# Minibinder variants against an IS200/IS605 family transposase from Bacteroidota

Target sequence: MANTYTQIHIQIVVAVKYRQALILPEWKERLHQYITGIVQNHKHKMLAINSMPDHLHFFFGMRPHQSISDLMRIVSGDSSEWINQQSLTPRHFNWLGGYGAFSYRKSSVPTMINYILNQEKHHQKKTFLTEYRELLEEFEIEYNEQYIFKLPE

Starting binder sequence: RSIDDASPEELAELIELMNSSADEKLERLFESGEDVPVAVFGFKPDFVESVRQGKDIEEAKRYLKAAQEYLEENDPELFEAFMEIVNR

Computed backbone of the complex, before any changes:
């Protein structure tokens, strides 16, 4: 097992397939707790999670024993199955195929936690694409832009 | 040739290449211990199989076109590997 003191700090941004607004206020906290359980059962450290009706952000301390691809297979697969088994949506729930993953400097961790926990208050009317573009713009401003990618259409 | 001309198998190969690169970049970040920001594209592994079966093709093309633009400016080694598949 790798030394548990080595980790990087990753924000994941993932959207509901077809950009449907299926993540409802009355059960979104149950979803957040479910995803937090998955992440922490895999020995990573959840730092913040929040969602809007059509997309979700989570920010966590990632450890090197597991690839991001494998973690996302489990998180996206298990959470969509759970949503459907609980009959929480009027239509079949699935995530989009693609997701963004962003690493942050350790000094940025408190700022990112605050950003994610306040996302709902500041962006209640925004679509996934608008918020994702704004995230890329803010990321570019803060980190001198060498590794920023363009938002997919 | 362009992404619009790619077969479902070629699209799935491009997506697999992106996933392998994302995993490798984060592994290098762990190994180096550098405190620098990195952004990567990732795709759920079941999306790869969906695309190989001819499903989700328009979603795949949309993401890969964005990835192509990003890679040309930001990762010339990966861009070369990417374009070898596109130009097959």
């Amino acid at each position: 097992m790798a030394n548990t003191y080595t980790q990087i700090h990753i924000q994941i941004v993932v959207a509901v397939k077809y950009r449907q607004a299926l993540i409802l206020p009355e059960w979104k906290e149950r979803l957040h707790q479910y995803i937090t359980g998955i992440v922490q059962n895999h020995k990573h450290k959840m730092l913040a999670i929040n969602s809007m009706p059509d997309h979700l952000h989570f920010f966590f301390g990632m450890r090197p024993h597991q690839s991001i691809s494998d973690l996302m297979r489990i998180v996206s697969g298990d959470s969509s199955e759970w949503i459907n088994q609980q009959s929480l949506t009027p239509r079949h729930f699935n995530w989009l195929g693609g997701y963004g993953a962003f690493s942050y400097r350790k000094s940025s961790v408190p700022t990112m936690i605050n950003y994610i926990l306040n996302q709902e208050k500041h962006h209640q009317k925004k679509t996934f694409l608008t918020e994702y573009r704004e995230l890329l713009e803010e990321f570019e401003i803060e980190y001198n832009e060498q590794y920023i990618f363009k938002l997919p259409e | 040739r362009s992404i619009d001309d790619a077969s479902p198998e070629e699209l799935a190969e491009l997506i697999e290449l992106m996933n392998s690169s994302a995993d490798e970049k984060l592994e290098r970040l762990f190994e180096s211990g550098e405190d620098v920001p990195v952004a990567v594209f990732g795709f759920k592994p079941d999306f790869v199989e969906s695309v190989r079966q001819g499903k989700d093709i328009e979603e795949a093309k949309r993401y890969l076109k964005a990835a192509q633009e990003y890679l040309e400016e930001n990762d010339p080694e990966l861009f070369e590997a990417f374009m070898e598949i596109v130009n097959r």

All structures and outcomes here are computed rather than measured, with each effect coming from a comparison of predicted interfaces.

## Variant 1

Leu26Met, Pro37Gly and Phe41Ile together are computed to be unfavorable against the starting design, which remains the current lead. In the binder's first helix, Met26 keeps target Ile68 but trades Ile8 for Ile10. Loop residue Gly37 loses the proline's packing on target Arg105 and Phe139, while strand residue Ile41, like the phenylalanine, only grazes the target. The lost proline contacts are a plausible cost, though no mutation is isolated.

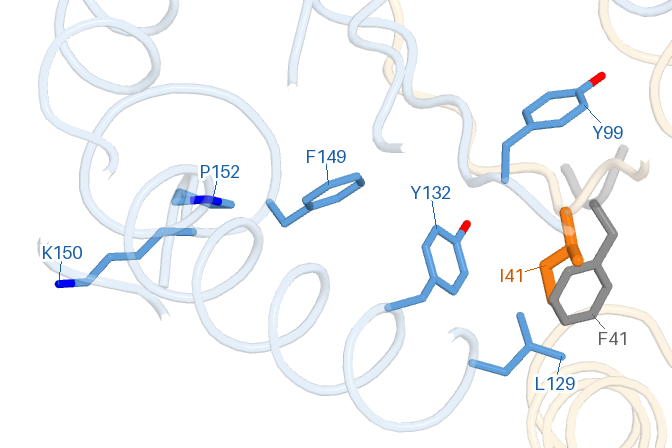
Phe41Ile near target Tyr99, Tyr132 and Phe149, with the old side chain gray, the new one orange and target residues blue. Dashes in these pictures mark polar contacts in a single prediction; the description keeps to bonds found in a majority of the models.

## Variant 2

The combination of Pro37Gln, Ala39Gln and Lys44Glu is computed to be strongly unfavorable. Gln37 leaves target Arg105 and Phe139 for Tyr104 and Tyr143, and Gln39, on the binder's strand, also loses Phe139. In the loop after that strand, Glu44 hydrogen-bonds to target Ser76 but gives up the lysine's bonds to Asn94 and the Trp95 backbone. The new polar contacts apparently do not repay these losses.

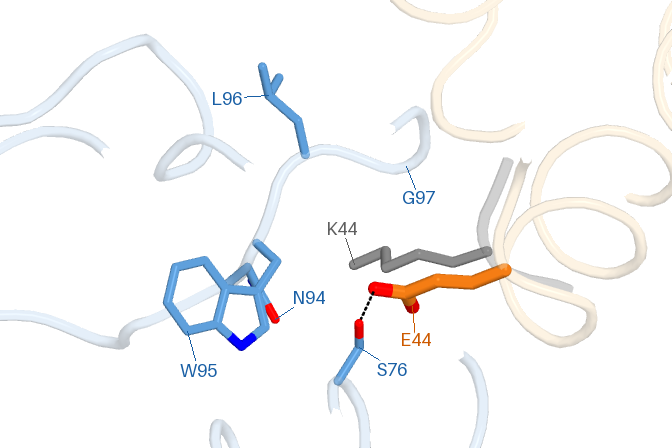
Lys44Glu beside target Ser76, Asn94, Trp95 and Gly97.

## Variant 3

On its own, Phe41Leu is computed to be highly unfavorable, and no reliable complex emerges. The binder's Phe41 only brushes target Tyr99, Tyr132 and Phe149, so its contacts do not explain the penalty. Since the isoleucine variant also fell short, the aromatic ring may help support the binder's strand.

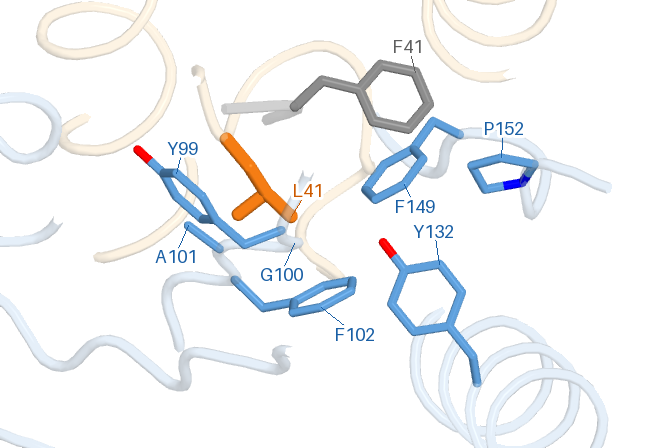
Phe41Leu laid onto the earlier design's pose, near target Tyr99, Phe102 and Tyr132.

## Variant 4

Glu59His, in the binder's third helix, is computed to be unfavorable by a wide margin. The glutamate hydrogen-bonds to the backbone of target Gly97, whereas histidine merely skims Lys17 and Leu96. Contacts gained by binder residues 44, 62 and 63 do not compensate, suggesting that a flexible, negatively charged acceptor suits this spot.

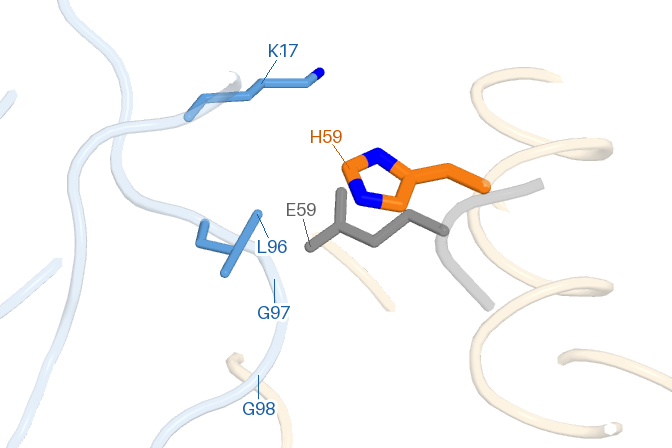
Glu59His with target Lys17, Leu96, Gly97 and Gly98.

## Variant 5

Ala39Arg is computed to be strongly unfavorable, leaving the binder's placement uncertain. Its alanine packs against target Phe102 and Phe139, and a long, charged side chain is probably hard to accommodate against those rings.

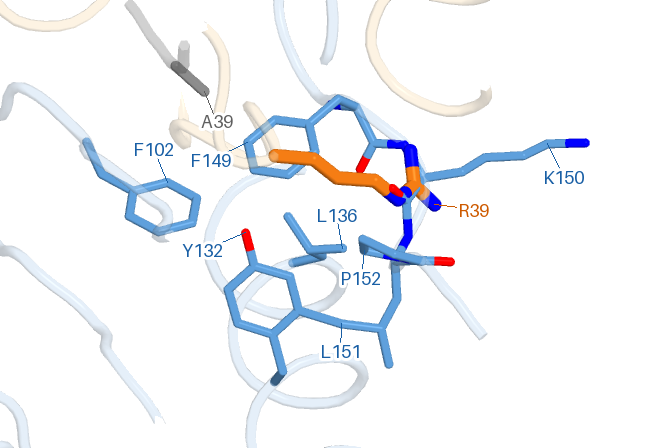
Ala39Arg laid onto the earlier design's pose, near target Phe102, Tyr132 and Leu136.

## Variant 6

Together, Val36Asp, Phe47Leu and Asn74Thr are computed to be very unfavorable, with no dependable pose. In the current lead, loop residue Val36 lightly touches target Ser103 and Arg105, Phe47 in the second helix rests on target Gly97, and Asn74 in the third has no lasting contact. Losing the ring over Gly97 could matter, but the effects cannot be separated.

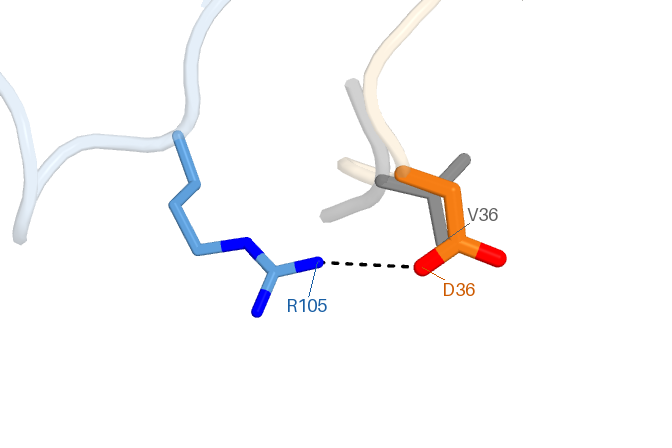
Val36Asp beside target Arg105.

## Variant 7

The variant carrying Asp23Glu, Val38Ala and Pro45Lys is computed to be strongly unfavorable and cannot be placed with confidence. In the current lead's first helix, Asp23 hydrogen-bonds to target Ser69 and the backbone of Ile68 and Ser69. Binder Val38 pairs with target Ser103, and binder Pro45 packs on target Arg73. A longer acid might overshoot its partners, alanine favors strands less than valine, and lysine would bring like charge toward Arg73; any could contribute.

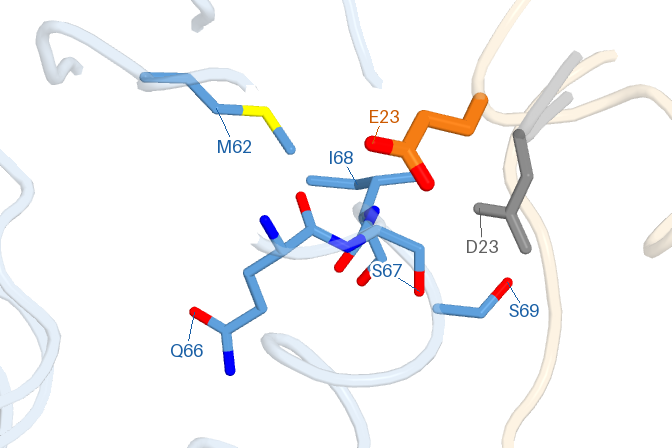
Asp23Glu laid onto the earlier design's pose, near target Ser67, Ile68 and Ser69.

## Variant 8

Phe43Tyr is computed to be favorable and becomes the current lead. This strand residue packs on target Gly98 with either ring, and the hydroxyl shows no bond of its own. The gains lie elsewhere: binder Val36 makes a backbone hydrogen bond to target Ser103, and binder Phe41 now packs on target Phe102 and Tyr143. Tyrosine may help seat the whole strand.

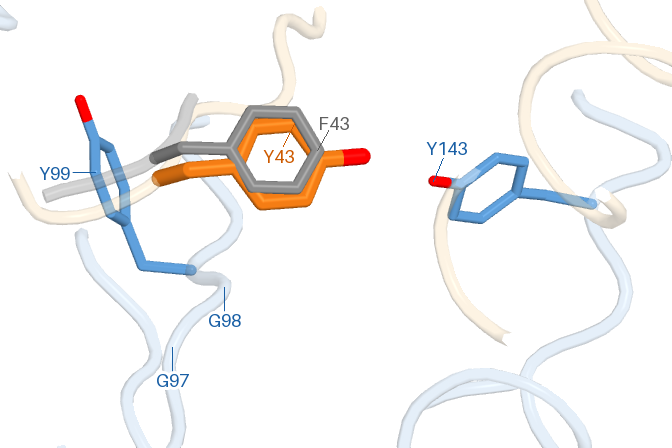
Phe43Tyr with target Gly97, Gly98, Tyr99 and Tyr143.

## Variant 9

Against the new lead, Ala39Met is computed to be strongly unfavorable. Methionine keeps target Phe102 but exchanges Phe139 for Ile141, and the contacts just gained by binder Val36 and Phe41 disappear. Glutamine, arginine and methionine differ in chemistry but all appear in poor variants, so size is the likely problem at position 39.

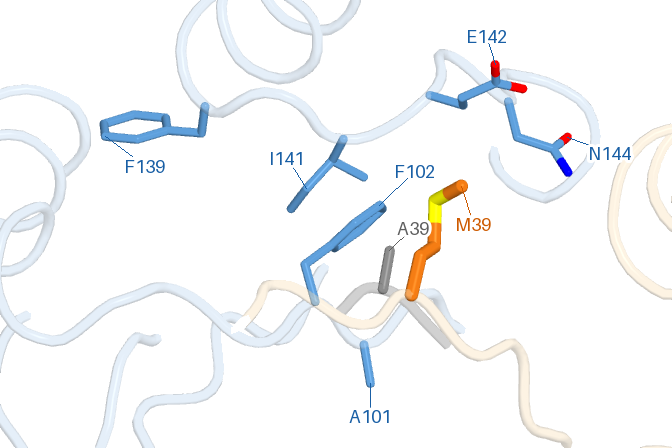
Ala39Met among target Phe102, Phe139 and Ile141.

## Variant 10

Combining Pro37Trp, Tyr43Leu and Pro45Gln is computed to be highly unfavorable, and the model finds no convincing arrangement. The mutations remove the side chains that pack on target Arg105 and Phe139, on Gly98, and on Arg73, respectively. Replacing both prolines may also loosen the binder on either side of its strand.

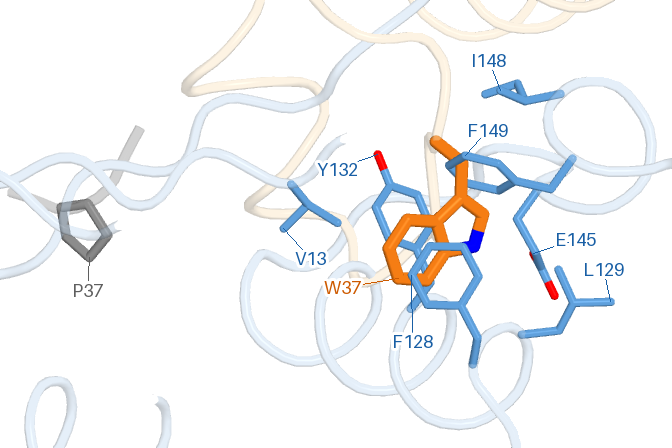
Pro37Trp laid onto the earlier design's pose, with target Phe128, Tyr132 and Phe149 among the residues drawn.

## Variant 11

Asp23Asn, Lys44His and Tyr63Leu are computed to be favorable as a set, and all are carried into the current lead. Asn23 preserves the aspartate's hydrogen bonds to target Ile68 and Ser69, so these appear not to need a charge. His44 drops the bond to target Asn94, but bonds to Ser76 and the Leu96 backbone and adds packing on Tyr99.

In the third helix, Leu63 keeps target Gly97 and Ile148 while losing Gly98. Binder Glu59 gains a salt bridge with target Lys17 and binder Arg62 packs on target Pro152, though Phe41 loses target Tyr143. No single mutation can take the credit.

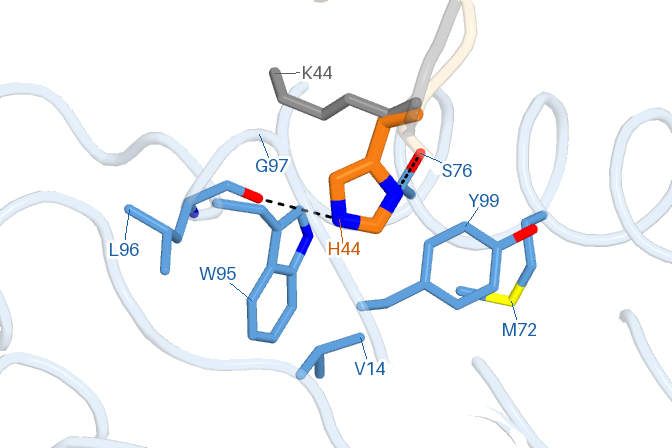
Lys44His with target Ser76, Leu96, Gly97 and Tyr99.

## Variant 12

Val40Ala is computed to be strongly unfavorable. The binder's valine packs on target Ala101 and pairs with its backbone, while alanine holds no stable contact. The binder shifts, and its Pro37 and Ala39 both leave target Phe139. A β-branched side chain probably helps keep the strands paired, so even backbone bonds can depend on side-chain choice.

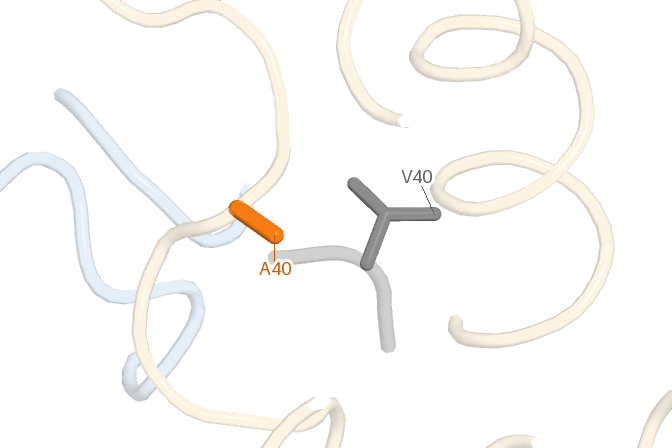
Val40Ala with the old binder laid onto the new pose, where no target residue is close enough to be drawn.

## Variant 13

With Pro37Ile, Asp46Lys and Leu63His, the result is computed to be very unfavorable. Ile37 retains target Arg105 and Phe139, Lys46 in the second helix loses a faint contact with target Gly77, and His63 trades target Gly97 for Leu96. Binder Ala39 and Phe41 lose target Phe139 and Phe102, respectively, hinting that the strand sits less well, though the responsible mutation is unclear.

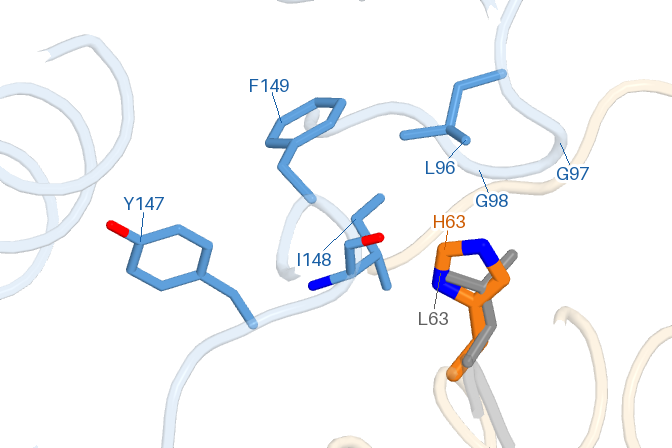
Leu63His near target Leu96, Gly97 and Ile148.

## Variant 14

Ala67Ser is computed to be neutral and is not kept. This third-helix alanine scarcely reaches target Tyr143, and serine makes no persistent contact. Binder Glu73 gains packing on target Glu142 without evident benefit.

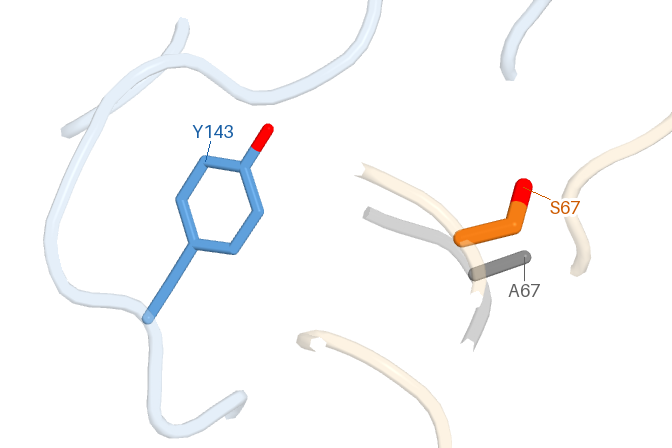
Ala67Ser near target Tyr143.

## Variant 15

Asn19Thr, Asp35Trp and Arg62Trp are jointly computed to be strongly unfavorable. Position 19, in the first helix, stays marginal to target Ser69. Loop residue Trp35 packs along target Ser103 to Arg105 but loses the aspartate's hydrogen bonds to Arg105 and the Lys106 backbone. Trp62 leaves target Pro152 for Arg19, Leu96 and Leu129. The binder moves and its Phe41 loses target Phe102, so the added bulk may displace the interface it enlarges.

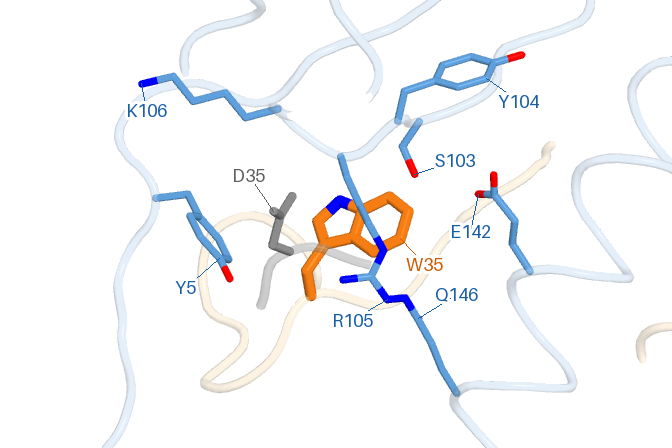
Asp35Trp beside target Ser103, Tyr104, Arg105 and Lys106.

## Variant 16

His44Gln is computed to be essentially neutral, and histidine stays. Glutamine keeps the hydrogen bonds to target Ser76 and the Leu96 and Gly97 backbones, while shedding packing on Gly97 and Tyr99. The polar contacts therefore seem more important than the ring.

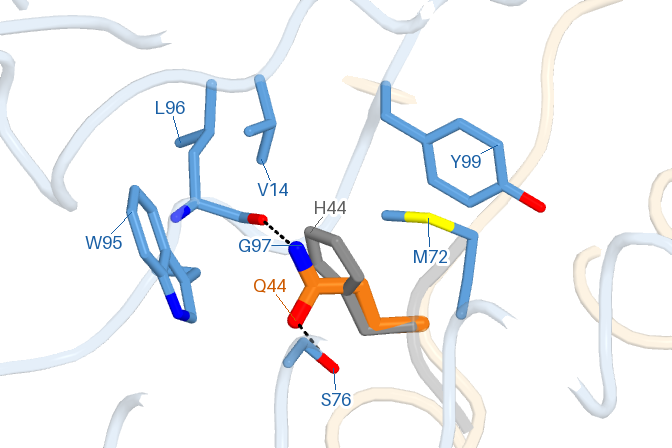
His44Gln with target Ser76, Leu96, Gly97 and Tyr99.

## The final design and what the target wants

The best design is variant 11, carrying Asp23Asn, Phe43Tyr, Lys44His and Tyr63Leu. It is computed to be far more favorable than the start, with a confidently predicted interface.

Final binder sequence: RSIDDASPEELAELIELMNSSANEKLERLFESGEDVPVAVFGYHPDFVESVRQGKDIEEAKRLLKAAQEYLEENDPELFEAFMEIVNR

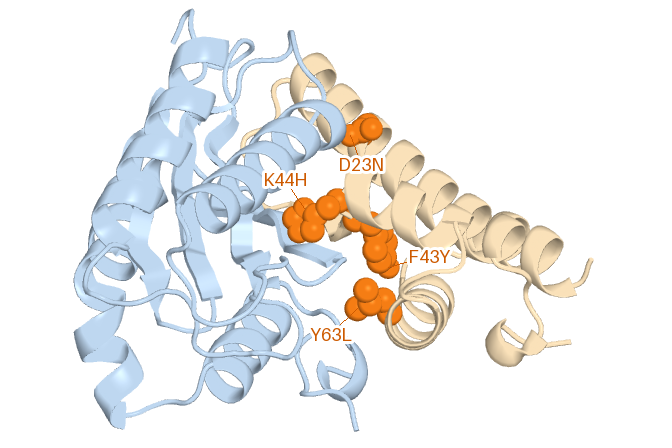
The whole final complex, with the target pale blue, the binder pale orange and side chains that differ from the start as orange spheres.

The predictions favor a binder that extends the target's sheet, pairing binder Val38, Val40 and Gly42 with target Ser103, Ala101 and Tyr99. Along this strand they prefer small alanine at 39 against target Phe102 and Phe139, valine at 40, phenylalanine at 41 and tyrosine at 43 over target Gly98. Just beyond it, histidine or glutamine serves at 44, bonding to target Ser76 and the Leu96 backbone. Binder Glu59 is favored near target Lys17 and Gly97.

The evidence is weaker where mutations came in groups. There the predictions support keeping binder Pro37, Pro45 and Asp35, a short hydrogen-bond acceptor at 23 facing target Ile68 and Ser69, and leucine at 63 against target Ile148. Binder Leu29 and Phe30 also pack on target Ile8, but were never varied.

The predictions argue against enlarging position 39, trimming Val40, removing the ring at 41 or putting histidine at 59. New contacts are not expected to help when they come at the cost of the strand's fit.